Substitutions in a nanobody against an Actinomyces polyketide cyclase

The target is a polyketide cyclase from Actinomyces, or possibly one domain of it: MWSTECERTADLPVEVLWETWIKVLSGEIELPQGDRYEPREPVGPGASITMTPAGQDSVEITVTRWEPPHVQADRVSYGGVELTFTHSFMPTQTQGKSVVVTRLDVDGPGADDAGPAIGPRIAEDFPQAIDSLIEAARVDM

The starting nanobody, numbered sequentially along its chain, is: QVQLQESGGGLVQAGGSLRLSCAASGSPASQYPVTWYRQAPGKQREWVATMAIFNITLYASSVEGRFTLSRDNAKNTVYLQMNSLKPEDTAVYYCNLLDGEVHYWGQGTQVTVSS

Predicted complex (target, then binder):
């Protein structure tokens, strides 16, 4: 098992961040330089979604965690390993401020080799992706 | 059952270019890491480059900037474009597809770079 995460603090309530993320995941909005999501069914536990990174082939993801308004996770299988992306939105001790976390977990046979090899490249975009989500959520306020 | 067939090797002058192909059958290559290795006479096999998910490409430092991976999913094929070839690049080049812990290998294709 291998994992990494990126964290940001945002001057926004959890509910605003969650609602904006769900708009992205449902395909209602598309963030700059972000992935495009095309759900095959209403977004929720077990839903299949076609995700298309900019300039790349589509992959199929499956929603594995759905804990509104705090946690959404999805999973893609690749080469016998599982890549799990977890998006978390948690309150802080300061009212009106939230913590936004994007986490990647790599599990399965060969994950100890695959994770360090490709995980950092996948996670390179996490800071920009979180910043773009926060910016979009700020407009929704 | 996954099968791999390499092609595109040959004899080329230093500074020249070759494009290797790794054609897969039996499964979509895009769903697995596909790696090029090479082995020169009397040396251990060395990693050259890996094509991974999300078009992530990884290169050994000895080839970075000279070799480029690409993929054609319609042909189920991964390519290794080799530019600015040096005599040190002379080797048998092998394509590998990894499914969990199971490695599938092609037969190899000879690349010979003359000075």
């Amino acid at each position: 098992m291998w994992s990494t995460e990126c964290e940001r603090t945002a001057d926004l309530p959890v509910e605003v961040l969650w609602e904006t993320w769900i708009k992205v995941l449902s395909g209602e909005i598309e963030l700059p330089q972000g992935d495009r999501y095309e759900p095959r069914e209403p977004v929720g536990p077990g839903a299949s979604i076609t995700m298309t990174p900019a300039g790349q082939d589509s992959v199929e993801i499956t929603v594995t965690r759905w804990e509104p308004p705090h946690v959404q996770a999805d999973r893609v299988s690749y080469g016998g390993v599982e890549l799990t992306f977890t998006h978390s939105f948690m309150p802080t001790q300061t009212q009106g401020k939230s913590v936004v976390v994007t986490r990647l977990d790599v599990d399965g046979p060969g994950a100890d080799d695959a994770g360090p090899a490709i995980g950092p490249r996948i996670a390179e975009d996490f800071p920009q992706a979180i910043d773009s989500l926060i910016e979009a959520a700020r407009v929704d306020m | 059952q996954v099968q791999l067939q390499e092609s595109g090797g040959g004899l080329v002058q230093a500074g020249g270019s070759l494009r290797l192909s790794c054609a897969a059958s039996g499964s979509p290559a895009s769903q697995y890491p596909v790696t090029w290795y090479r082995q020169a006479p009397g040396k251990q096999r060395e990693w050259v480059a890996t094509m991974a998910i999300f078009n992530i490409t990884l290169y050994a430092s000895s080839v970075e900037g000279r070799f480029t991976l690409s993929r054609d999913n319609a042909k189920n094929t991964v390519y290794l474009q080799m530019n600015s070839l040096k005599p040190e690049d002379t080797a048998v080049y092998y394509c590998n597809l990894l499914d969990g812990e199971v490695h599938y290998w092609g037969q190899g294709t000879q690349v010979t770079v003359s000075s």

All structures and binding effects described here are computed predictions, not experimental measurements.

The first trial makes the CDR2 substitution I53T in the starting nanobody, which serves as the template until a variant improves on it. The change is predicted to be severely damaging. In the template, Ile53 rests against the target's strand residues Tyr78 and Leu83, and its backbone hydrogen bonds to Tyr78. With threonine, the nanobody can no longer be placed reliably on the target. Threonine keeps the branched shape but is smaller and carries a hydroxyl, which probably suits these hydrophobic neighbors poorly.

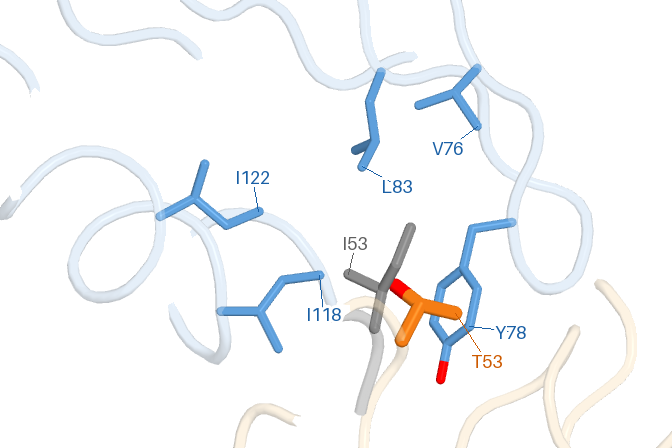
I53T, with the variant laid onto the template's pose near target Tyr78, Leu83 and Ile118; the old side chain is gray, the new one orange and the target's residues blue. Throughout, dashed lines are the polar contacts of just the one model drawn; the description keeps to bonds found in a majority of the models.

F54H, at the next CDR2 position, is computed to be strongly unfavorable. The binder's Phe54 sits among target Met51, Pro53, Val59, Phe85 and Ile122, with a backbone hydrogen bond to target Gln56. The histidine variant yields no trustworthy binding arrangement. Histidine is also a flat ring, but its nitrogens need polar partners, so this pocket appears to call for hydrophobicity as well as shape.

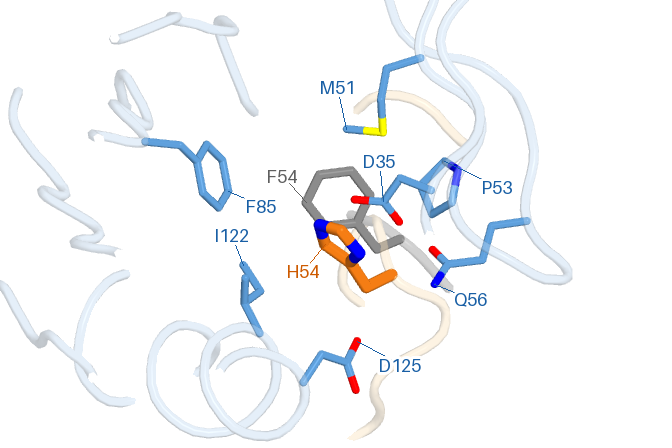
F54H, with target residues including Met51, Pro53, Phe85 and Ile122.

In CDR3, E101D is predicted to be tolerated, with no real gain or loss. The binder's Glu101 leans on the target's loop residue Pro109, whereas the shorter aspartate only grazes it. The charge is preserved, and the weakened contact seems to matter little. The template keeps Glu101.

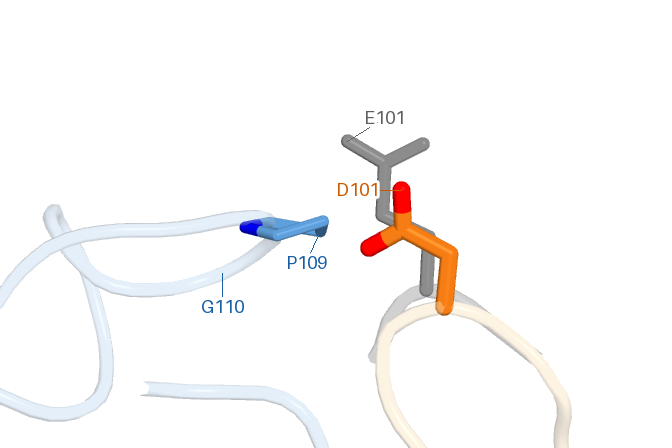
E101D beside target Pro109 and Gly110.

The CDR2 substitution L58Q is predicted to be advantageous. The binder's Leu58 makes a nonpolar contact with Ala117 in a target helix, and Gln58 replaces this with a hydrogen bond to the Ala117 backbone. An alanine offers little surface for a leucine to cover, so an amide that reaches the main chain may make better use of the site. Gln58 enters the template.

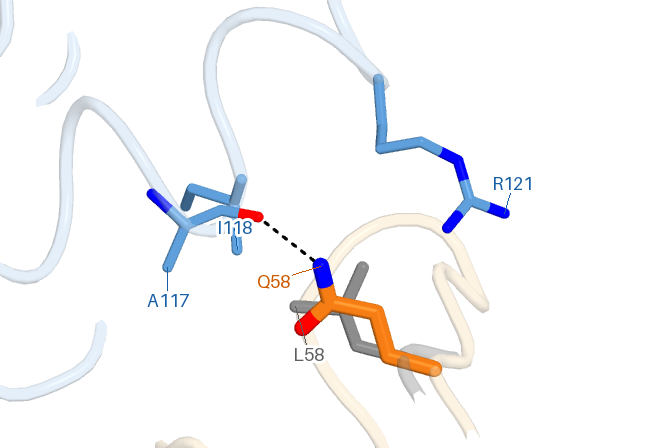
L58Q with target Ala117, Ile118 and Arg121.

P33F, in CDR1, is computed to be strongly favorable. The binder's Pro33 contacts only target Tyr78. Phe33 keeps that contact, extends to Gly79 and to the helix residues Ala114 and Ile118, and adds a hydrogen bond from its backbone to Tyr78. Elsewhere, the binder's Asp99 gains a hydrogen bond to the backbone of target Gly80, while its Tyr32 stops resting on Gly79.

Two features could contribute. The large ring spans the space between the target's strand and helix, and replacing proline supplies a backbone NH that can donate a hydrogen bond. The template now carries Phe33 along with Gln58.

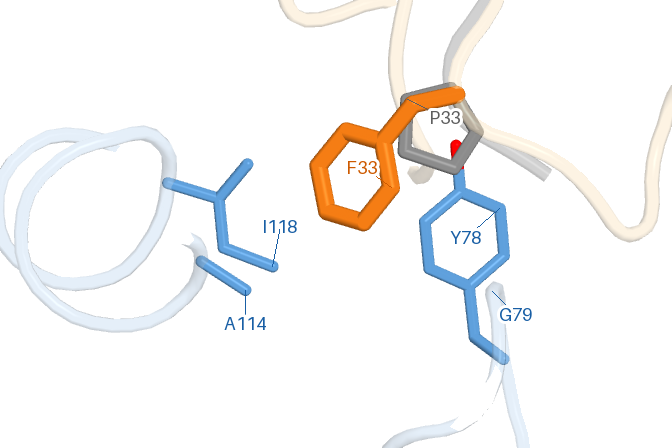
P33F with target Tyr78, Gly79, Ala114 and Ile118.

At the same position, F33L is predicted to be severely damaging. Leu33 still touches target Tyr78 and Ala114, but loses Gly79, Ile118 and the backbone hydrogen bond. The bond from binder Asp99 to target Gly80 also disappears, and added packing of binder Gln58 on target Ala117 does not compensate. Leucine is hydrophobic and has a backbone NH, so the advantage of phenylalanine probably depends on the reach and flatness of its ring.

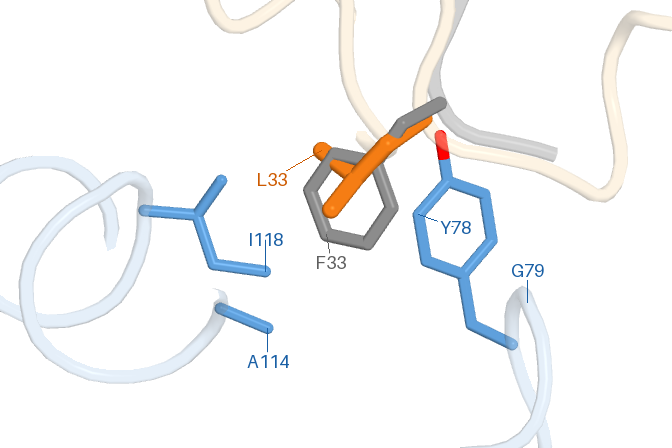
F33L with target Tyr78, Gly79, Ala114 and Ile118.

The next trial, I56F in CDR2, is computed to be unfavorable. Like the isoleucine it replaces, the binder's Phe56 lies against target Ile118, Arg121 and Ile122. The differences arise nearby: binder Ile53 exchanges its contact with target Leu83 for one with Ile118, and Phe33 loses its hydrogen bond to Tyr78. The bulkier ring may shift the nanobody against the helix, disturbing its neighbors without finding new partners of its own. Ile56 stays.

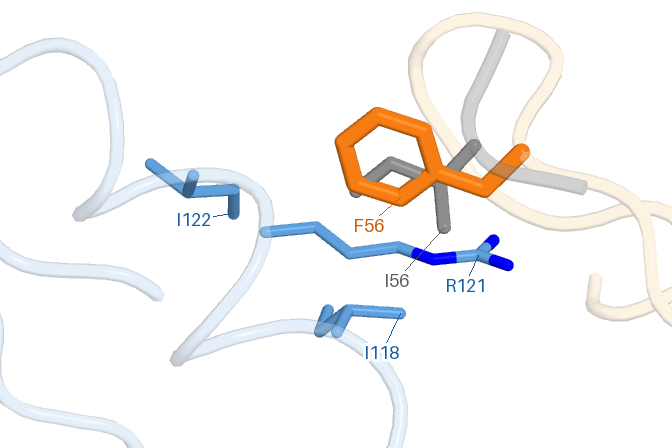
I56F with target Ile118, Arg121 and Ile122.

L98G, in CDR3, is predicted to be highly damaging. The binder's Leu98 only skims target Gly79, and Gly98 has no lasting contact at all. However, binder Gly100 loses its main-chain hydrogen bond with Gly79, Asp99 loses its bond to Gly80, and Phe33 leaves target Ala114. New packing appears between binder Asn73 and target Asp57, and between Asp99 and Gly79, without making up the difference. Leu98 probably supports the shape of CDR3, which a flexible glycine would loosen. A residue can matter even when it makes little direct contact.

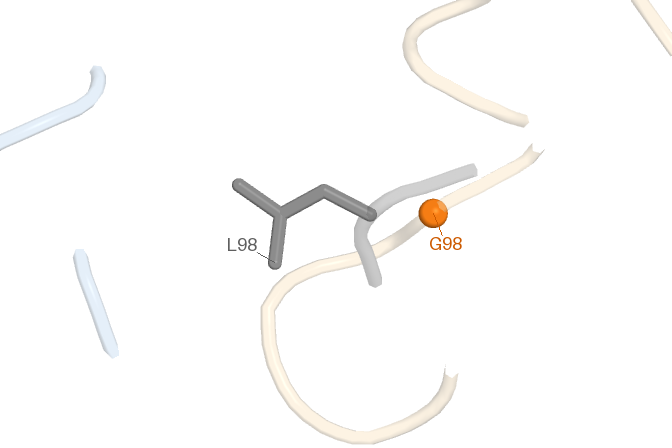
L98G, with no target residue close enough to be drawn.

For D99F, also in CDR3, the change is computed to be favorable. The binder's Asp99 hydrogen bonds to the backbone of target Gly80, and Phe99 gives up that bond to lie against both Gly79 and Gly80. Glycines leave their main chain exposed, offering a surface that a flat ring can cover. That packing may be worth more than a hydrogen bond from a carboxylate, which is costly to strip of water. Phe99 joins Phe33 and Gln58 in the template.

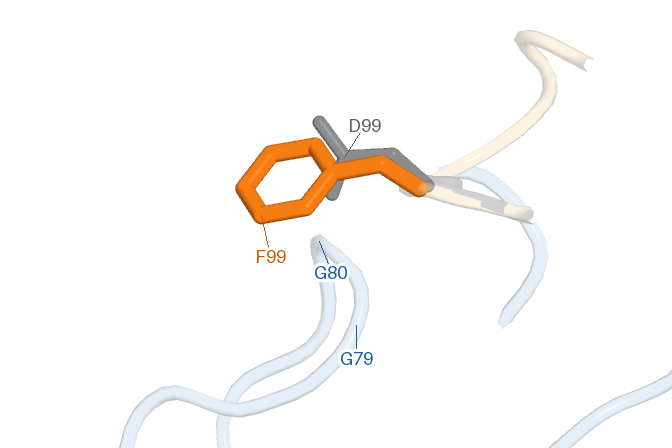
D99F beside target Gly79 and Gly80.

In CDR1, Y32I is predicted to be severely damaging. The binder's Tyr32 hydrogen bonds to target Tyr78 through its backbone, which any replacement might seem able to do. Yet the isoleucine variant has no dependable placement on the target. The contact alone does not explain this, although losing the ring or adding a branch close to the backbone could alter the conformation of CDR1.

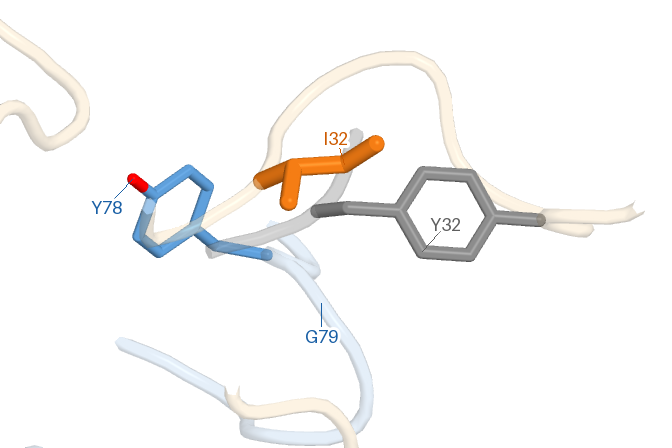
Y32I near target Tyr78 and Gly79.

The binder's CDR2 substitution M51W is predicted to be tolerated, leaving the design about level with the template. Methionine and tryptophan both make only glancing contact with target Tyr78. A backbone hydrogen bond from binder Phe54 to target Gln56, seen in the starting design, reappears without clear benefit. The extra bulk apparently finds no target surface to use, and the template keeps methionine.

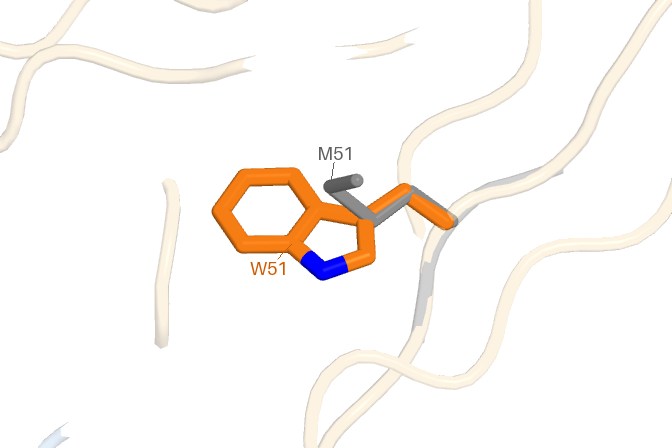
M51W in the binder, with no target residue close enough to be drawn.

One position along, A52V is computed to be strongly unfavorable. The binder's Ala52 sits against target Tyr78, and Val52 touches Ile118 as well, while binder Phe54 picks up contact with target Phe85. At the same time, Phe33 loses its hydrogen bond to Tyr78 and binder Ile56 loses contact with Ile118. The space probably fits only a small side chain, so that valine gains its new contact by displacing better ones.

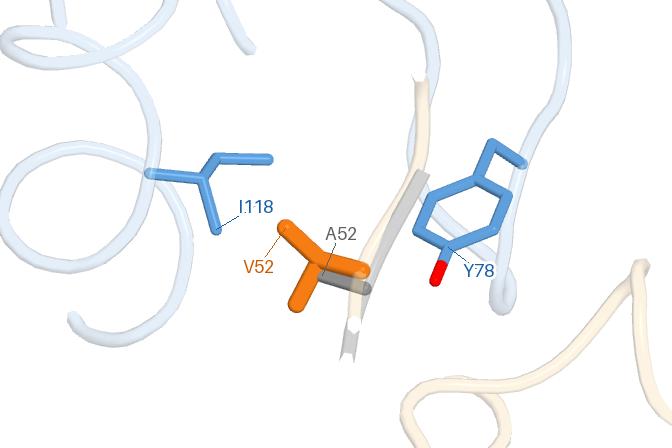
A52V with target Tyr78 and Ile118.

F33I, in CDR1, is predicted to be damaging. Ile33 retains packing on target Tyr78 but loses Gly79, Ala114, Ile118 and the backbone hydrogen bond. In CDR2, Ile56 also separates from target Ile118, while Phe54 gains a backbone bond to target Gln56 and contact with Phe85, and Asn55 settles against Gln56. As with leucine, an aliphatic side chain seems unable to span the site as the ring does. The contacts at position 33 do not explain why isoleucine costs less than leucine, and the two were tried on different templates.

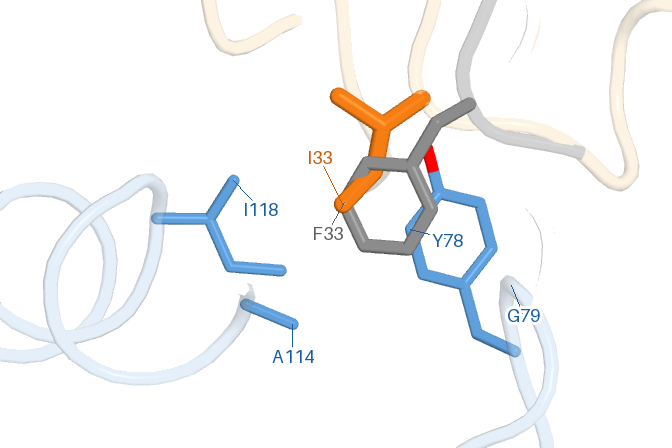
F33I with target Tyr78, Gly79, Ala114 and Ile118.

Also in CDR1, S30K is computed to be highly unfavorable. The binder's Ser30 just brushes target Tyr78, and Lys30 makes no persistent contact with the target. So small a change in contacts does not account for so large an effect. Serine may help shape the loop, or a long, positively charged side chain may be poorly accommodated, but this trial cannot distinguish the two.

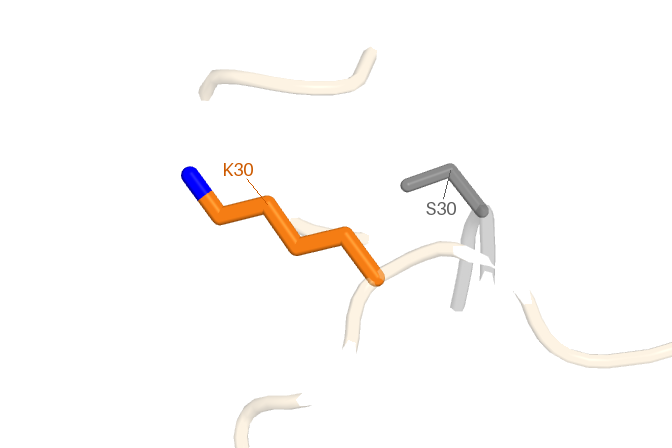
S30K, with no target residue close enough to be drawn.

The CDR1 substitution Y32F is predicted to be tolerated, with essentially no change. Phe32 preserves the backbone hydrogen bond to target Tyr78, and binder Phe54 regains its bond to target Gln56. Set beside Y32I, this suggests that the aromatic ring matters at position 32 and the hydroxyl is dispensable. With nothing gained, Tyr32 remains in the template.

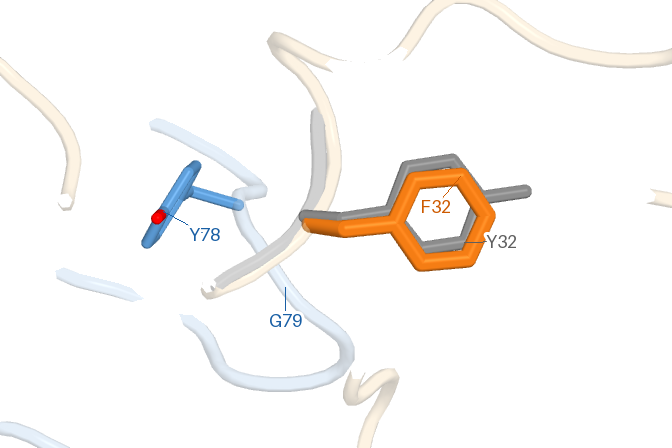
Y32F near target Tyr78 and Gly79.

M51Y, in the binder's CDR2, is computed to be about neutral. Tyr51 is as marginal a partner for target Tyr78 as methionine is, and neighboring Ala52 loses its packing on Tyr78 at no evident cost. Together with the tryptophan result, this implies that the position accepts large aromatic side chains without profiting from them. Methionine is again retained.

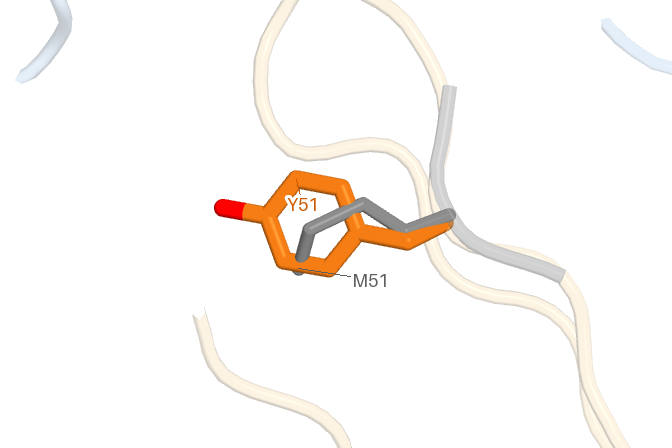
M51Y in the binder, with no target residue close enough to be drawn.

In CDR3, F99R is predicted to be damaging. The binder's Phe99 covers target Gly79 and Gly80, whereas Arg99 reaches only Gly79 and forms no salt bridge. Both aspartate and arginine fare worse than phenylalanine here, which suggests that this glycine loop prefers a flat, nonpolar surface to a charge of either sign. Phe99 is kept.

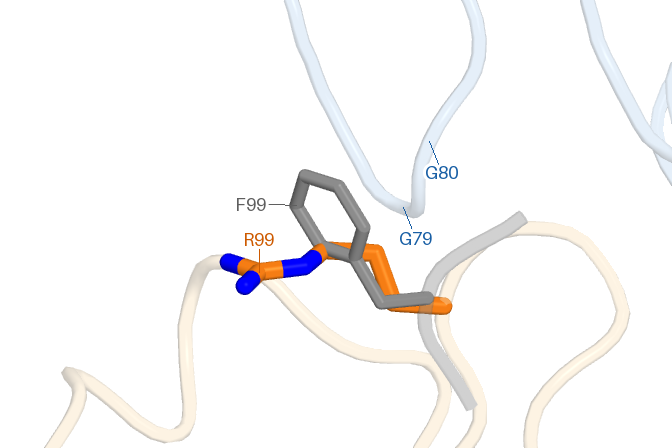
F99R beside target Gly79 and Gly80.

The best design overall combines P33F, L58Q and D99F. It is predicted to be far better than the starting nanobody, and its interface is modelled with confidence. Its sequence is: QVQLQESGGGLVQAGGSLRLSCAASGSPASQYFVTWYRQAPGKQREWVATMAIFNITQYASSVEGRFTLSRDNAKNTVYLQMNSLKPEDTAVYYCNLLFGEVHYWGQGTQVTVSS

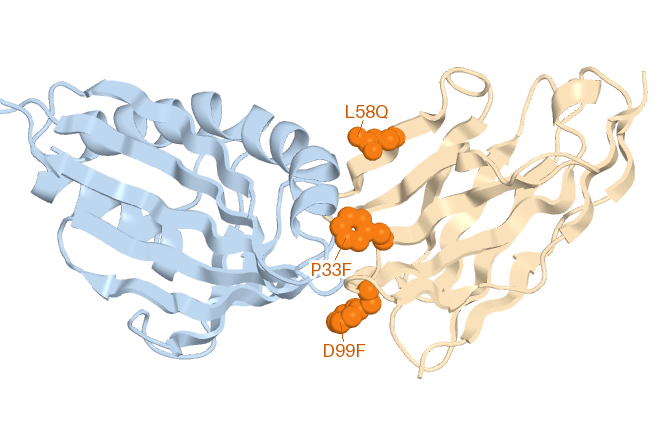
The final complex, with the target pale blue, the binder pale orange and the side chains that differ from the start as orange spheres.

The predictions favor a binder built around the target's Tyr78 and the adjacent Gly79 and Gly80. Binder residues 32, 33 and 53 hydrogen bond to Tyr78 through their backbones, while Gln31 and Gly100 pair with the main chain of Gly79. Phenylalanine is the preferred side chain at position 33, where it reaches across to target Ala114 and Ile118, and at position 99, where it covers the glycines. Position 32 appears to need an aromatic ring, either tyrosine or phenylalanine.

In CDR2, the predictions favor closely fitted hydrophobic residues: a small alanine at 52, isoleucine at 53 against target Val59, Tyr78 and Leu83, phenylalanine at 54 among target Met51, Pro53, Val59 and Ile122, and isoleucine at 56 along the helix. Polar contacts complete the interface, with binder Gln58 bonding to the backbone of target Ala117, the backbone of binder Thr57 to target Arg121, and framework Asn73 to target Asp57.

The computed results argue against polar replacements at binder positions 53 and 54, extra bulk at 52 and 56, aliphatic side chains at 32 and 33, and charge at 99. They also favor keeping Ser30 and Leu98, despite their slight contact with the target. Positions 51 and 101 accept the substitutions tried but offer no predicted gain in binding.